Recognition of Csm2 by a nanobody

The target is the CRISPR system Cms protein Csm2 from Desulfovibrionaceae, or possibly one domain of it.

Target sequence: MIRYYTDKGTIDPELVDGQALKVARQLVVRYNDRIDQRNSIKSSQLRKFYGDVKSLELTWSNQQKSDAAFLGILPQIKMLKAKVAYAKGRGVVTHYFAQWIGDNVDQISKPDDFKAFLLHFEAVVGFCYGEGLKD

Starting nanobody sequence: QVQLVESGGGSVQAGGSLRLSCAASGYTFSDAVVAWFRQAPGKGDERVAVIIVRHGATNYADSVKGRFTISQDNAKNTVYLQMNSLKPEDTALYYCASISLESPPLGQMNWGQGTQVTVSS

A model of the two together, with the target as the first chain:
């Protein structure tokens, strides 16, 4: 389970480090030192979903990241579960990717949760490319 | 246009050190993920190290952990790979790659030309 906060209520530094690395290694799966293309996330799908999340951040930022603006985008954040379930049903994303998106979205109810998710997702994408993910 | 230029390669004796540089231009450095890869003769590419510039998170291949350190100099838009306790099996063409995280969809992966590292027994 991804942990967003320390016991002190601050963003957990591991969210962008060890936790993100573990996720990236499950998204970019290796077999005999080669990327297992069948069991790894496709770069195009990773970019698509990351882009969706960044677009929601931009919408929120255009309204000064206010709490009221957050309530306006929260339904669209929750719709990411439906989007990834559809992509999974079409066979274009892995089971692990769909589960990971769903688990994160389930944790998002307030602005700080979305900020934590944004940081986590950014680090996961970075580590996926660091693992050698290619188009 | 994104450009990556590696430098700092050369020949050293086993146990020696080298510092590689990856100088980047053509994109906002703070948005970058920069990774070092290496290719030894007759082998495929090996992931060596990665740094996420915005928040400084790093990761290393097990084969280099504890010996190599990746770091960044934001003023020079440069990522370094400090290679200590070098072994003959570290001999390879080392190259850097980068991608920007800020532009959805993600920017293309960009590759440098590489710099040769040779470690003698």
């Amino acid at each position: 389970m991804i942990r967003y906060y320390t016991d002190k209520g601050t963003i957990d530094p591991e969210l962008v480090d060890g936790q993100a690395l573990k996720v990236a290694r499950q998204l970019v799966v290796r077999y005999n030192d080669r990327i297992d293309q069948r069991n790894s996330i496709k770069s195009s799908q990773l970019r698509k979903f990351y882009g969706d999340v960044k677009s929601l951040e931009l919408t929120w930022s255009n309204q000064q990241k206010s709490d009221a603006a957050f309530l306006g985008i929260l339904p669209q954040i929750k719709m990411l579960k439906a989007k990834v379930a559809y992509a999974k049903g079409r066979g274009v994303v892995t089971h692990y990717f769909a589960q990971w998106i769903g688990d994160n979205v389930d944790q998002i109810s307030k602005p700080d949760d979305f900020k934590a998710f944004l940081l986590h997702f950014e680090a996961v994408v970075g580590f996926c490319y660091g693992e050698g993910l290619k188009d | 246009q994104v450009q990556l230029v590696e430098s700092g390669g050369g020949s050293v004796q086993a146990g020696g050190s080298l510092r590689l540089s990856c100088a980047a231009s053509g994109y906002t450095f703070s948005d970058a993920v920069v990774a070092w890869f290496r290719q030894a003769p007759g082998k495929g590419d090996e992931r060596v190290a990665v740094i996420i510039v915005r928040h400084g998170a790093t990761n290393y291949a097990d084969s280099v952990k504890g010996r190599f350190t990746i770091s960044q100099d934001n003023a020079k838009n440069t990522v370094y790979l400090q290679m200590n306790s070098l072994k003959p099996e570290d001999t390879a063409l080392y190259y850097c790659a980068s991608i920007s995280l800020e532009s959805p969809p993600l920017g293309q992966m960009n590759w440098g030309q590489g710099t040769q590292v040779t470690v003698s027994s």

The site is mostly helical. The nanobody's CDR2 covers target V16, L21, A123 and F127, while CDR3 lies against target R47, Y50, V125 and Y129. Target K54, E122 and E131 supply salt bridges. Numbering is sequential along each chain and follows no antibody scheme. All structures and binding outcomes here are computed, with no experiment behind them.

1. Put simply, V50L is predicted to make this binder hold the target far less tightly. Binder V50 in CDR2 rests against target F127 and G130. The mutant has no reliable pose, but a longer side chain plausibly crowds this close approach to the helix. The starting design remains the running best.

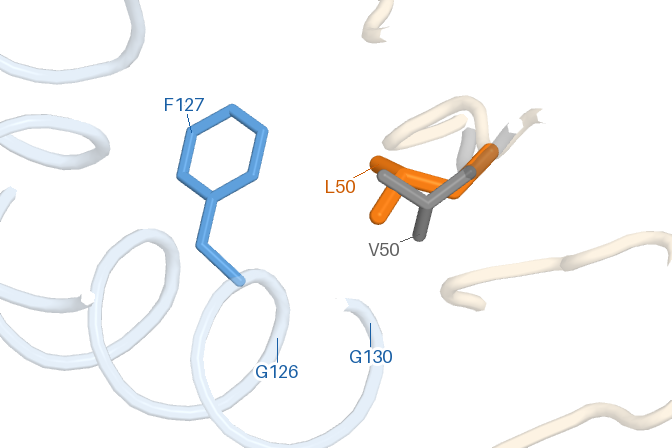
V50L beside target G126, F127 and G130, with the old side chain gray, the new one orange and target residues blue. Each close-up shows one of several predicted models, with close polar atoms joined by dashes; only those that persist from model to model count as bonds in the text.

2. Introduce N59I and P105E, and the result is a predicted decline in binding. Binder N59 lies against target L21 and F127, and binder P105 against target R47. Glutamate could in principle pair with that arginine, but the mutant's placement is too uncertain to show this or to assign blame.

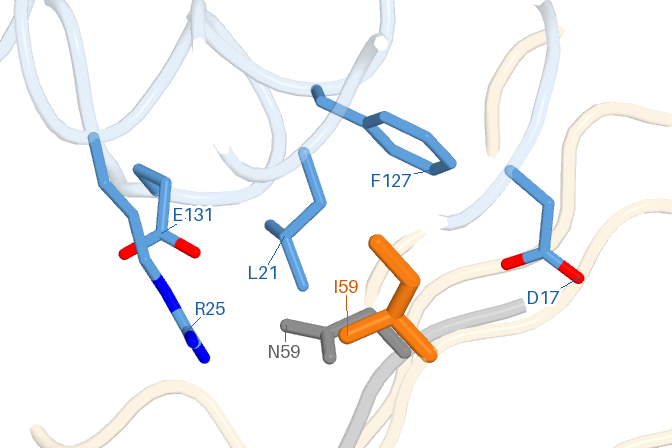
N59I among target D17, L21, R25, F127 and E131.

3. The predicted effect of V50N, judged against the running best, is a large reduction in binding. No dependable new contacts emerge. Asparagine probably suits target F127 and G130 poorly because its amide must shed water to occupy valine's nonpolar seat.

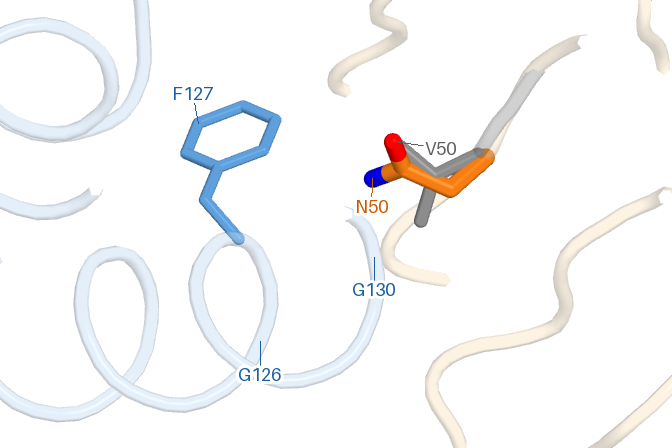
V50N, laid onto the earlier pose, beside target G126, F127 and G130.

4. Against the target, V33Y with L101Y makes for a far worse predicted binder. Binder V33 in CDR1 covers target G126, while binder L101 in CDR3 meets target E122 and V125. Two aromatic rings may be too bulky here, though no trustworthy pose confirms it.

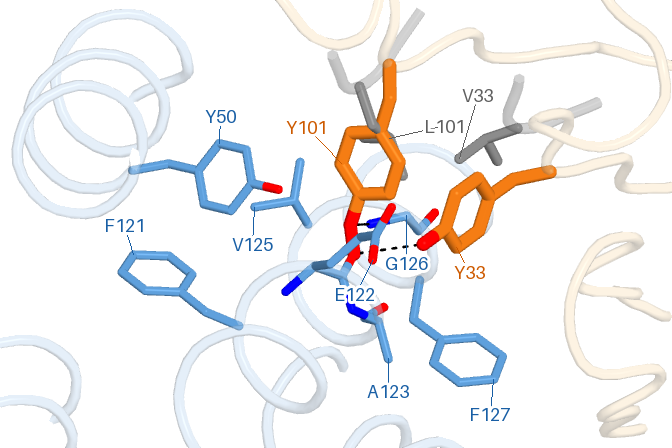
V33Y and L101Y near target Y50, E122, V125 and G126.

5. With R54S and T58D in place, the binder is predicted to fall far short of the running best. In CDR2, R54 forms a salt bridge with target E122, and T58 only grazes target D17 and F127. The mutant cannot be placed reliably; losing the bridge and adding an acid near target D17 are both possible costs.

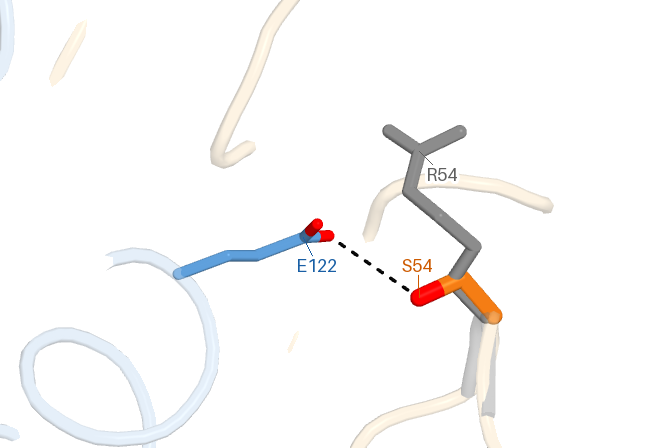
R54S beside target E122.

6. For L101D with E102G, the computed verdict is a large loss. The pair puts a charge where leucine meets target E122 and V125, and removes the glutamate that pairs with target K54. Repulsion or a looser CDR3 could contribute, but the new contacts are unresolved.

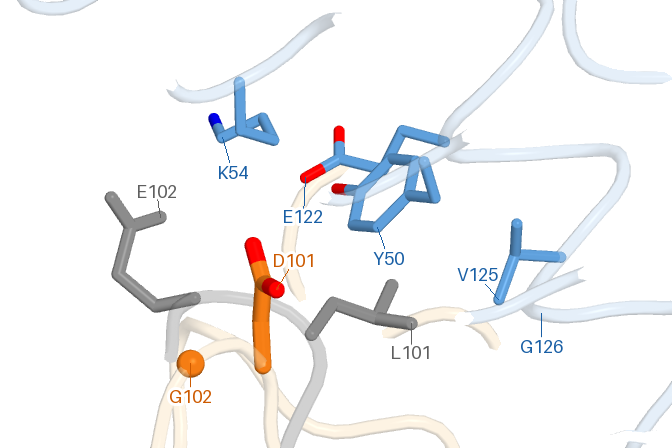
L101D and E102G, laid onto the earlier pose, near target Y50, K54, E122 and V125.

7. Put simply, R54S with L106Q gives a far weaker predicted grip. Serine cannot keep the salt bridge to target E122, and glutamine makes polar a CDR3 side chain that leans on target R47 and Y50. No clear pose results, and neither mutation is tested alone.

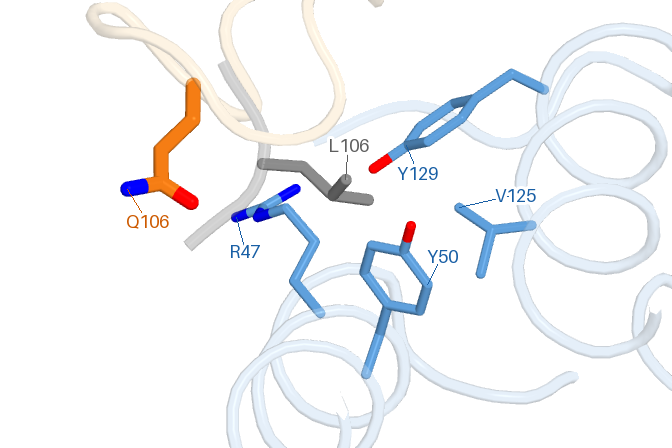
L106Q near target R47, Y50, V125 and Y129.

8. Introduce N59W, and predicted binding declines steeply. Target L21 and F127, the asparagine's neighbours, might seem good partners for an indole, yet the mutant finds no convincing pose. Together with the N59I mutant, this hints that the position prefers a small polar residue.

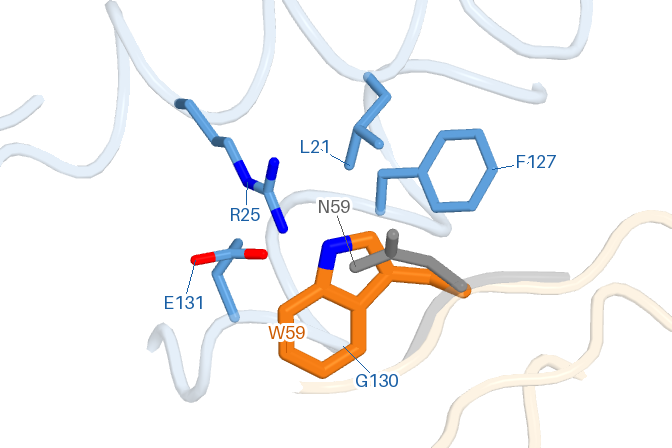
N59W, laid onto the earlier pose, near target L21, R25, F127 and E131.

9. The predicted effect of P104L on binding is a large improvement. This CDR3 proline has no steady target contact, whereas leucine reaches target R47 and Y50. The backbones of binder P105 and G107 gain hydrogen bonds to target R47, although binder L106 leaves target Y50. Leucine probably both adds nonpolar contact and lets the loop resettle. This mutant becomes the running best.

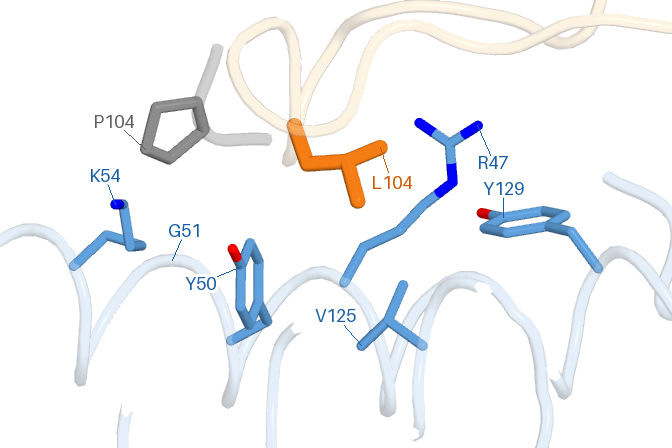
P104L near target R47, Y50, G51 and Y129.

10. Against the target, P105L makes for a far worse predicted binder. Leucine still touches target R47 but loses proline's backbone hydrogen bond to it. Binder L104 gains such a bond and reaches target V125 and Y129, so contacts alone do not explain the loss. Proline's rigidity may matter here.

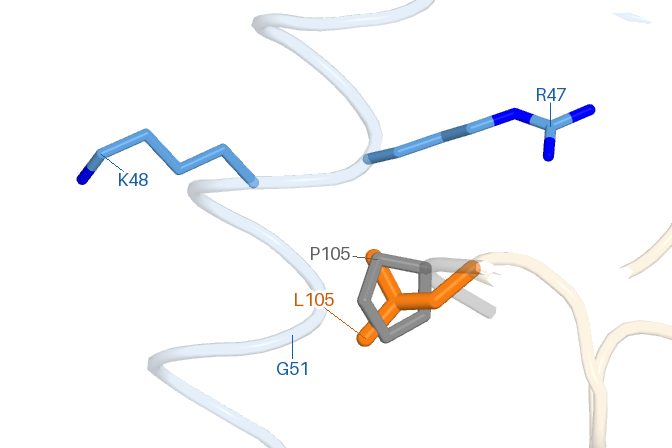
P105L beside target R47, K48 and G51.

11. With V50A and I99V in place, the binder is predicted to underperform the running best. Alanine keeps target G130 but loses F127, while the shortened CDR3 residue still meets target Y129. Binder H55 also slips from target V16. Looser CDR2 packing is a plausible cause, though the mutations are not separated.

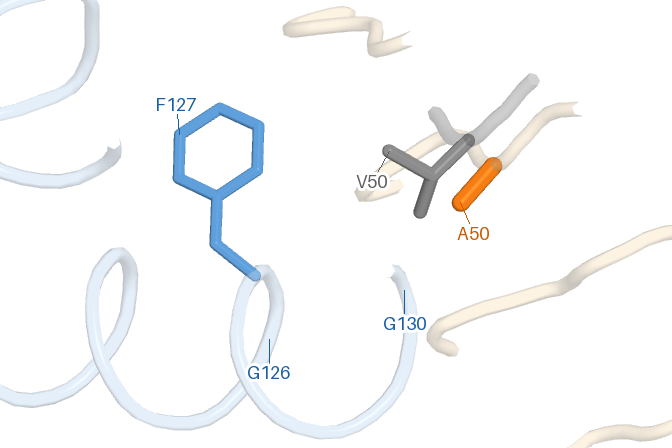
V50A beside target G126, F127 and G130.

12. For A57I with G107S, the computed verdict is a loss. In CDR2, isoleucine presses on target V16 and F127, which alanine only brushes; in CDR3, serine retains the backbone hydrogen bond to target R47. However, binder I52, R54 and H55 lose packing against target G126, E122 and V16 respectively, suggesting that added bulk displaces them.

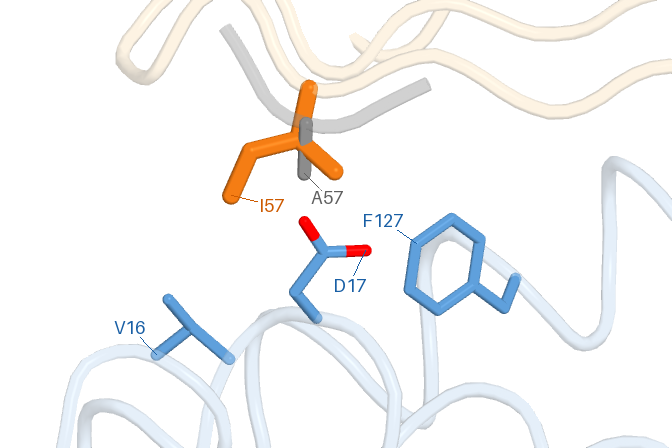
A57I beside target V16, D17 and F127.

13. Put simply, P105L with M109F is predicted to make the binder stick far less tightly. Leucine touches target R47 and G51, and phenylalanine keeps methionine's contact with target Y129. Backbone hydrogen bonds to target R47 and D135 are lost, however. P105L is already very costly alone, so the role of M109F is unclear.

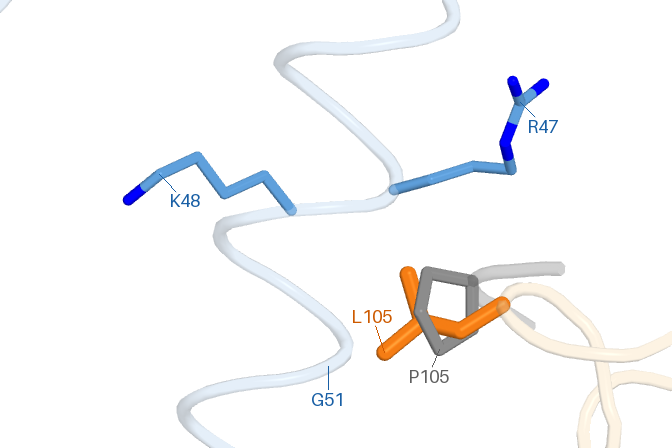
P105L with target R47, K48 and G51.

14. Introduce E102Y, and there is little shift in predicted binding. Tyrosine gives up the salt bridge to target K54 but replaces a like-charge approach to target E122 with packing. Binder R54 loses its own bridge to target E122, while CDR3 gains contacts elsewhere. The changes appear to cancel, and the mutation is not kept.

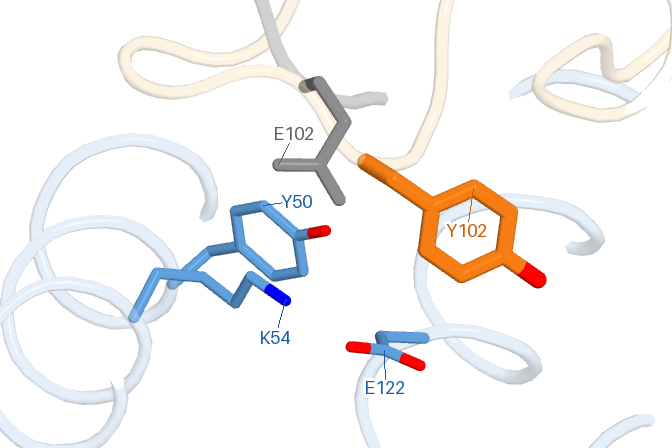
E102Y beside target Y50, K54 and E122.

15. The predicted effect of V33T with H55F, judged against the running best, is an improvement. Threonine covers target G126 as valine does. In CDR2, phenylalanine forfeits histidine's hydrogen bond to target E122, keeps touching target V16, E122 and A123, and adds L119. This largely nonpolar patch plausibly suits the ring, although neither mutation can be credited alone. Both are carried forward.

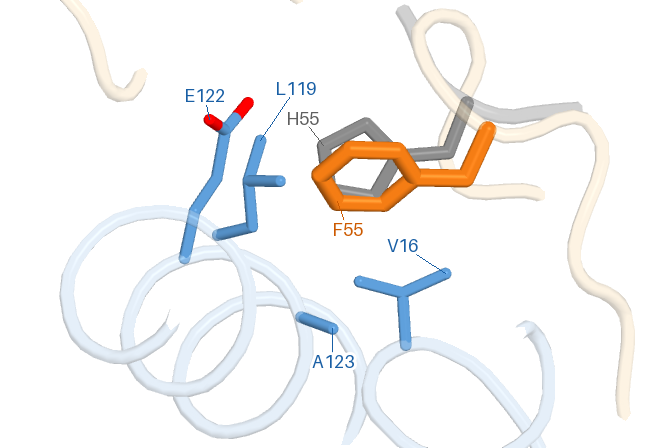
H55F among target V16, L119, E122 and A123.

16. Against the target, I99V with L101M makes for a better predicted binder. Valine stays on target Y129. Methionine preserves leucine's contacts with target Y50, E122 and V125 and also reaches Y129. Binder L106 joins it there, binder G107 moves its backbone hydrogen bond from target R47 to Y129, and binder Q108 bonds to target D135. The pair seems to gather CDR3 around that tyrosine, and both mutations are kept.

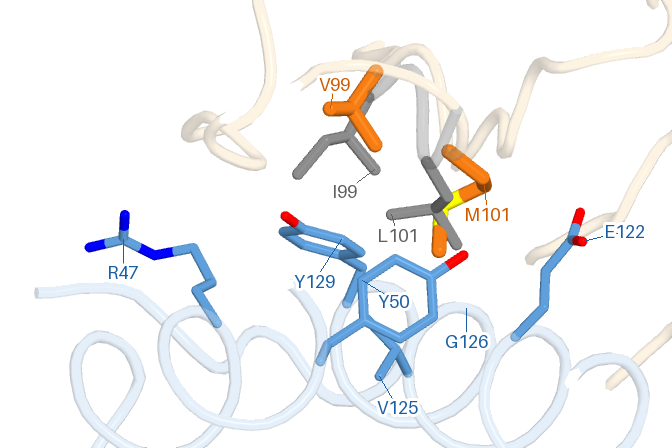
I99V and L101M near target Y50, E122, V125 and Y129.

17. With T58V in place, the binder is predicted to roughly match the running best. Both side chains merely skim target F127, so exchanging a hydroxyl for a methyl probably matters little. Threonine stays.

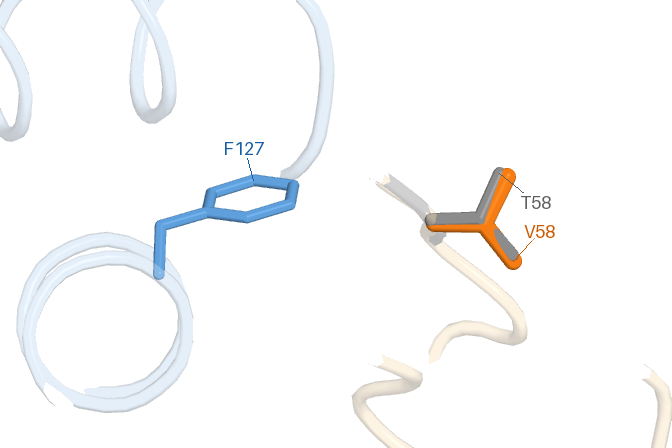
T58V beside target F127.

18. For I52G with L106I, the computed verdict is a large loss. Binder I52 spans target A123, G126 and F127, whereas glycine scarcely reaches target D17 and F127. Binder I106 keeps target Y50 but loses R47 and Y129. The pose shifts and the salt bridge to target E122 breaks, perhaps because both loops lose support together.

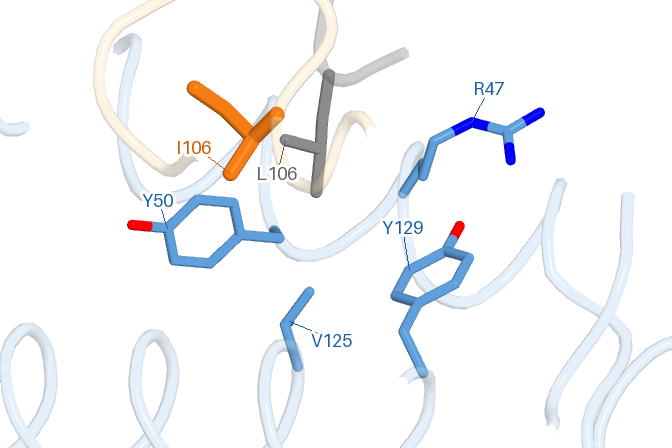
L106I near target R47, Y50, V125 and Y129.

The overall best is mutant 16, which carries V33T, H55F, I99V, L101M and P104L and is predicted to bind far better than the start.

Final sequence: QVQLVESGGGSVQAGGSLRLSCAASGYTFSDATVAWFRQAPGKGDERVAVIIVRFGATNYADSVKGRFTISQDNAKNTVYLQMNSLKPEDTALYYCASVSMESLPLGQMNWGQGTQVTVSS

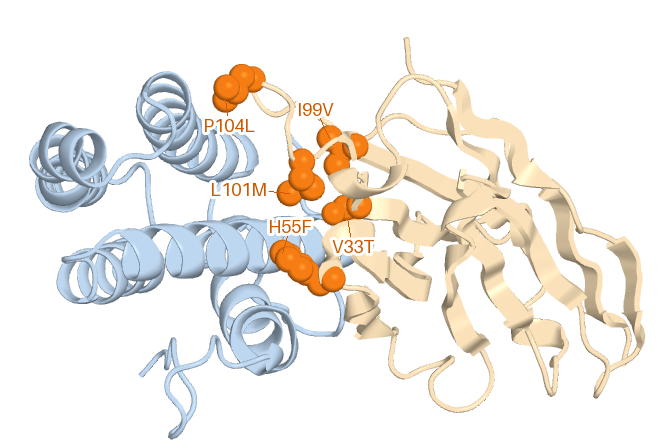
The final complex, with the target pale blue, the binder pale orange and the mutated side chains as orange spheres.

The predictions favor closely fitted, mostly nonpolar side chains along the target helix bearing G126, F127 and G130. On the binder, that means a compact residue at 33, valine at 50 and isoleucine at 52, with F55 on the adjoining patch. Polar partners flank them: binder R54 pairs with target E122, and binder N59 hydrogen-bonds to target R25 and E131.

In CDR3, they favor leucine at 104, the clearest single gain, beside a retained proline at 105. Hydrophobic binder residues V99, M101, L106 and M109 surround target Y129, while the loop's backbone bonds to target R47, Y50 and Y129. Binder positions 58 and 102 tolerate valine and tyrosine respectively. The predictions disfavor resizing binder V50 or making it polar, tryptophan at 59 and leucine at 105. Less certainly, since the evidence comes from paired mutations, they also disfavor bulk at 33 or 57, trimming 52 or 54, and polar residues at 101 or 106.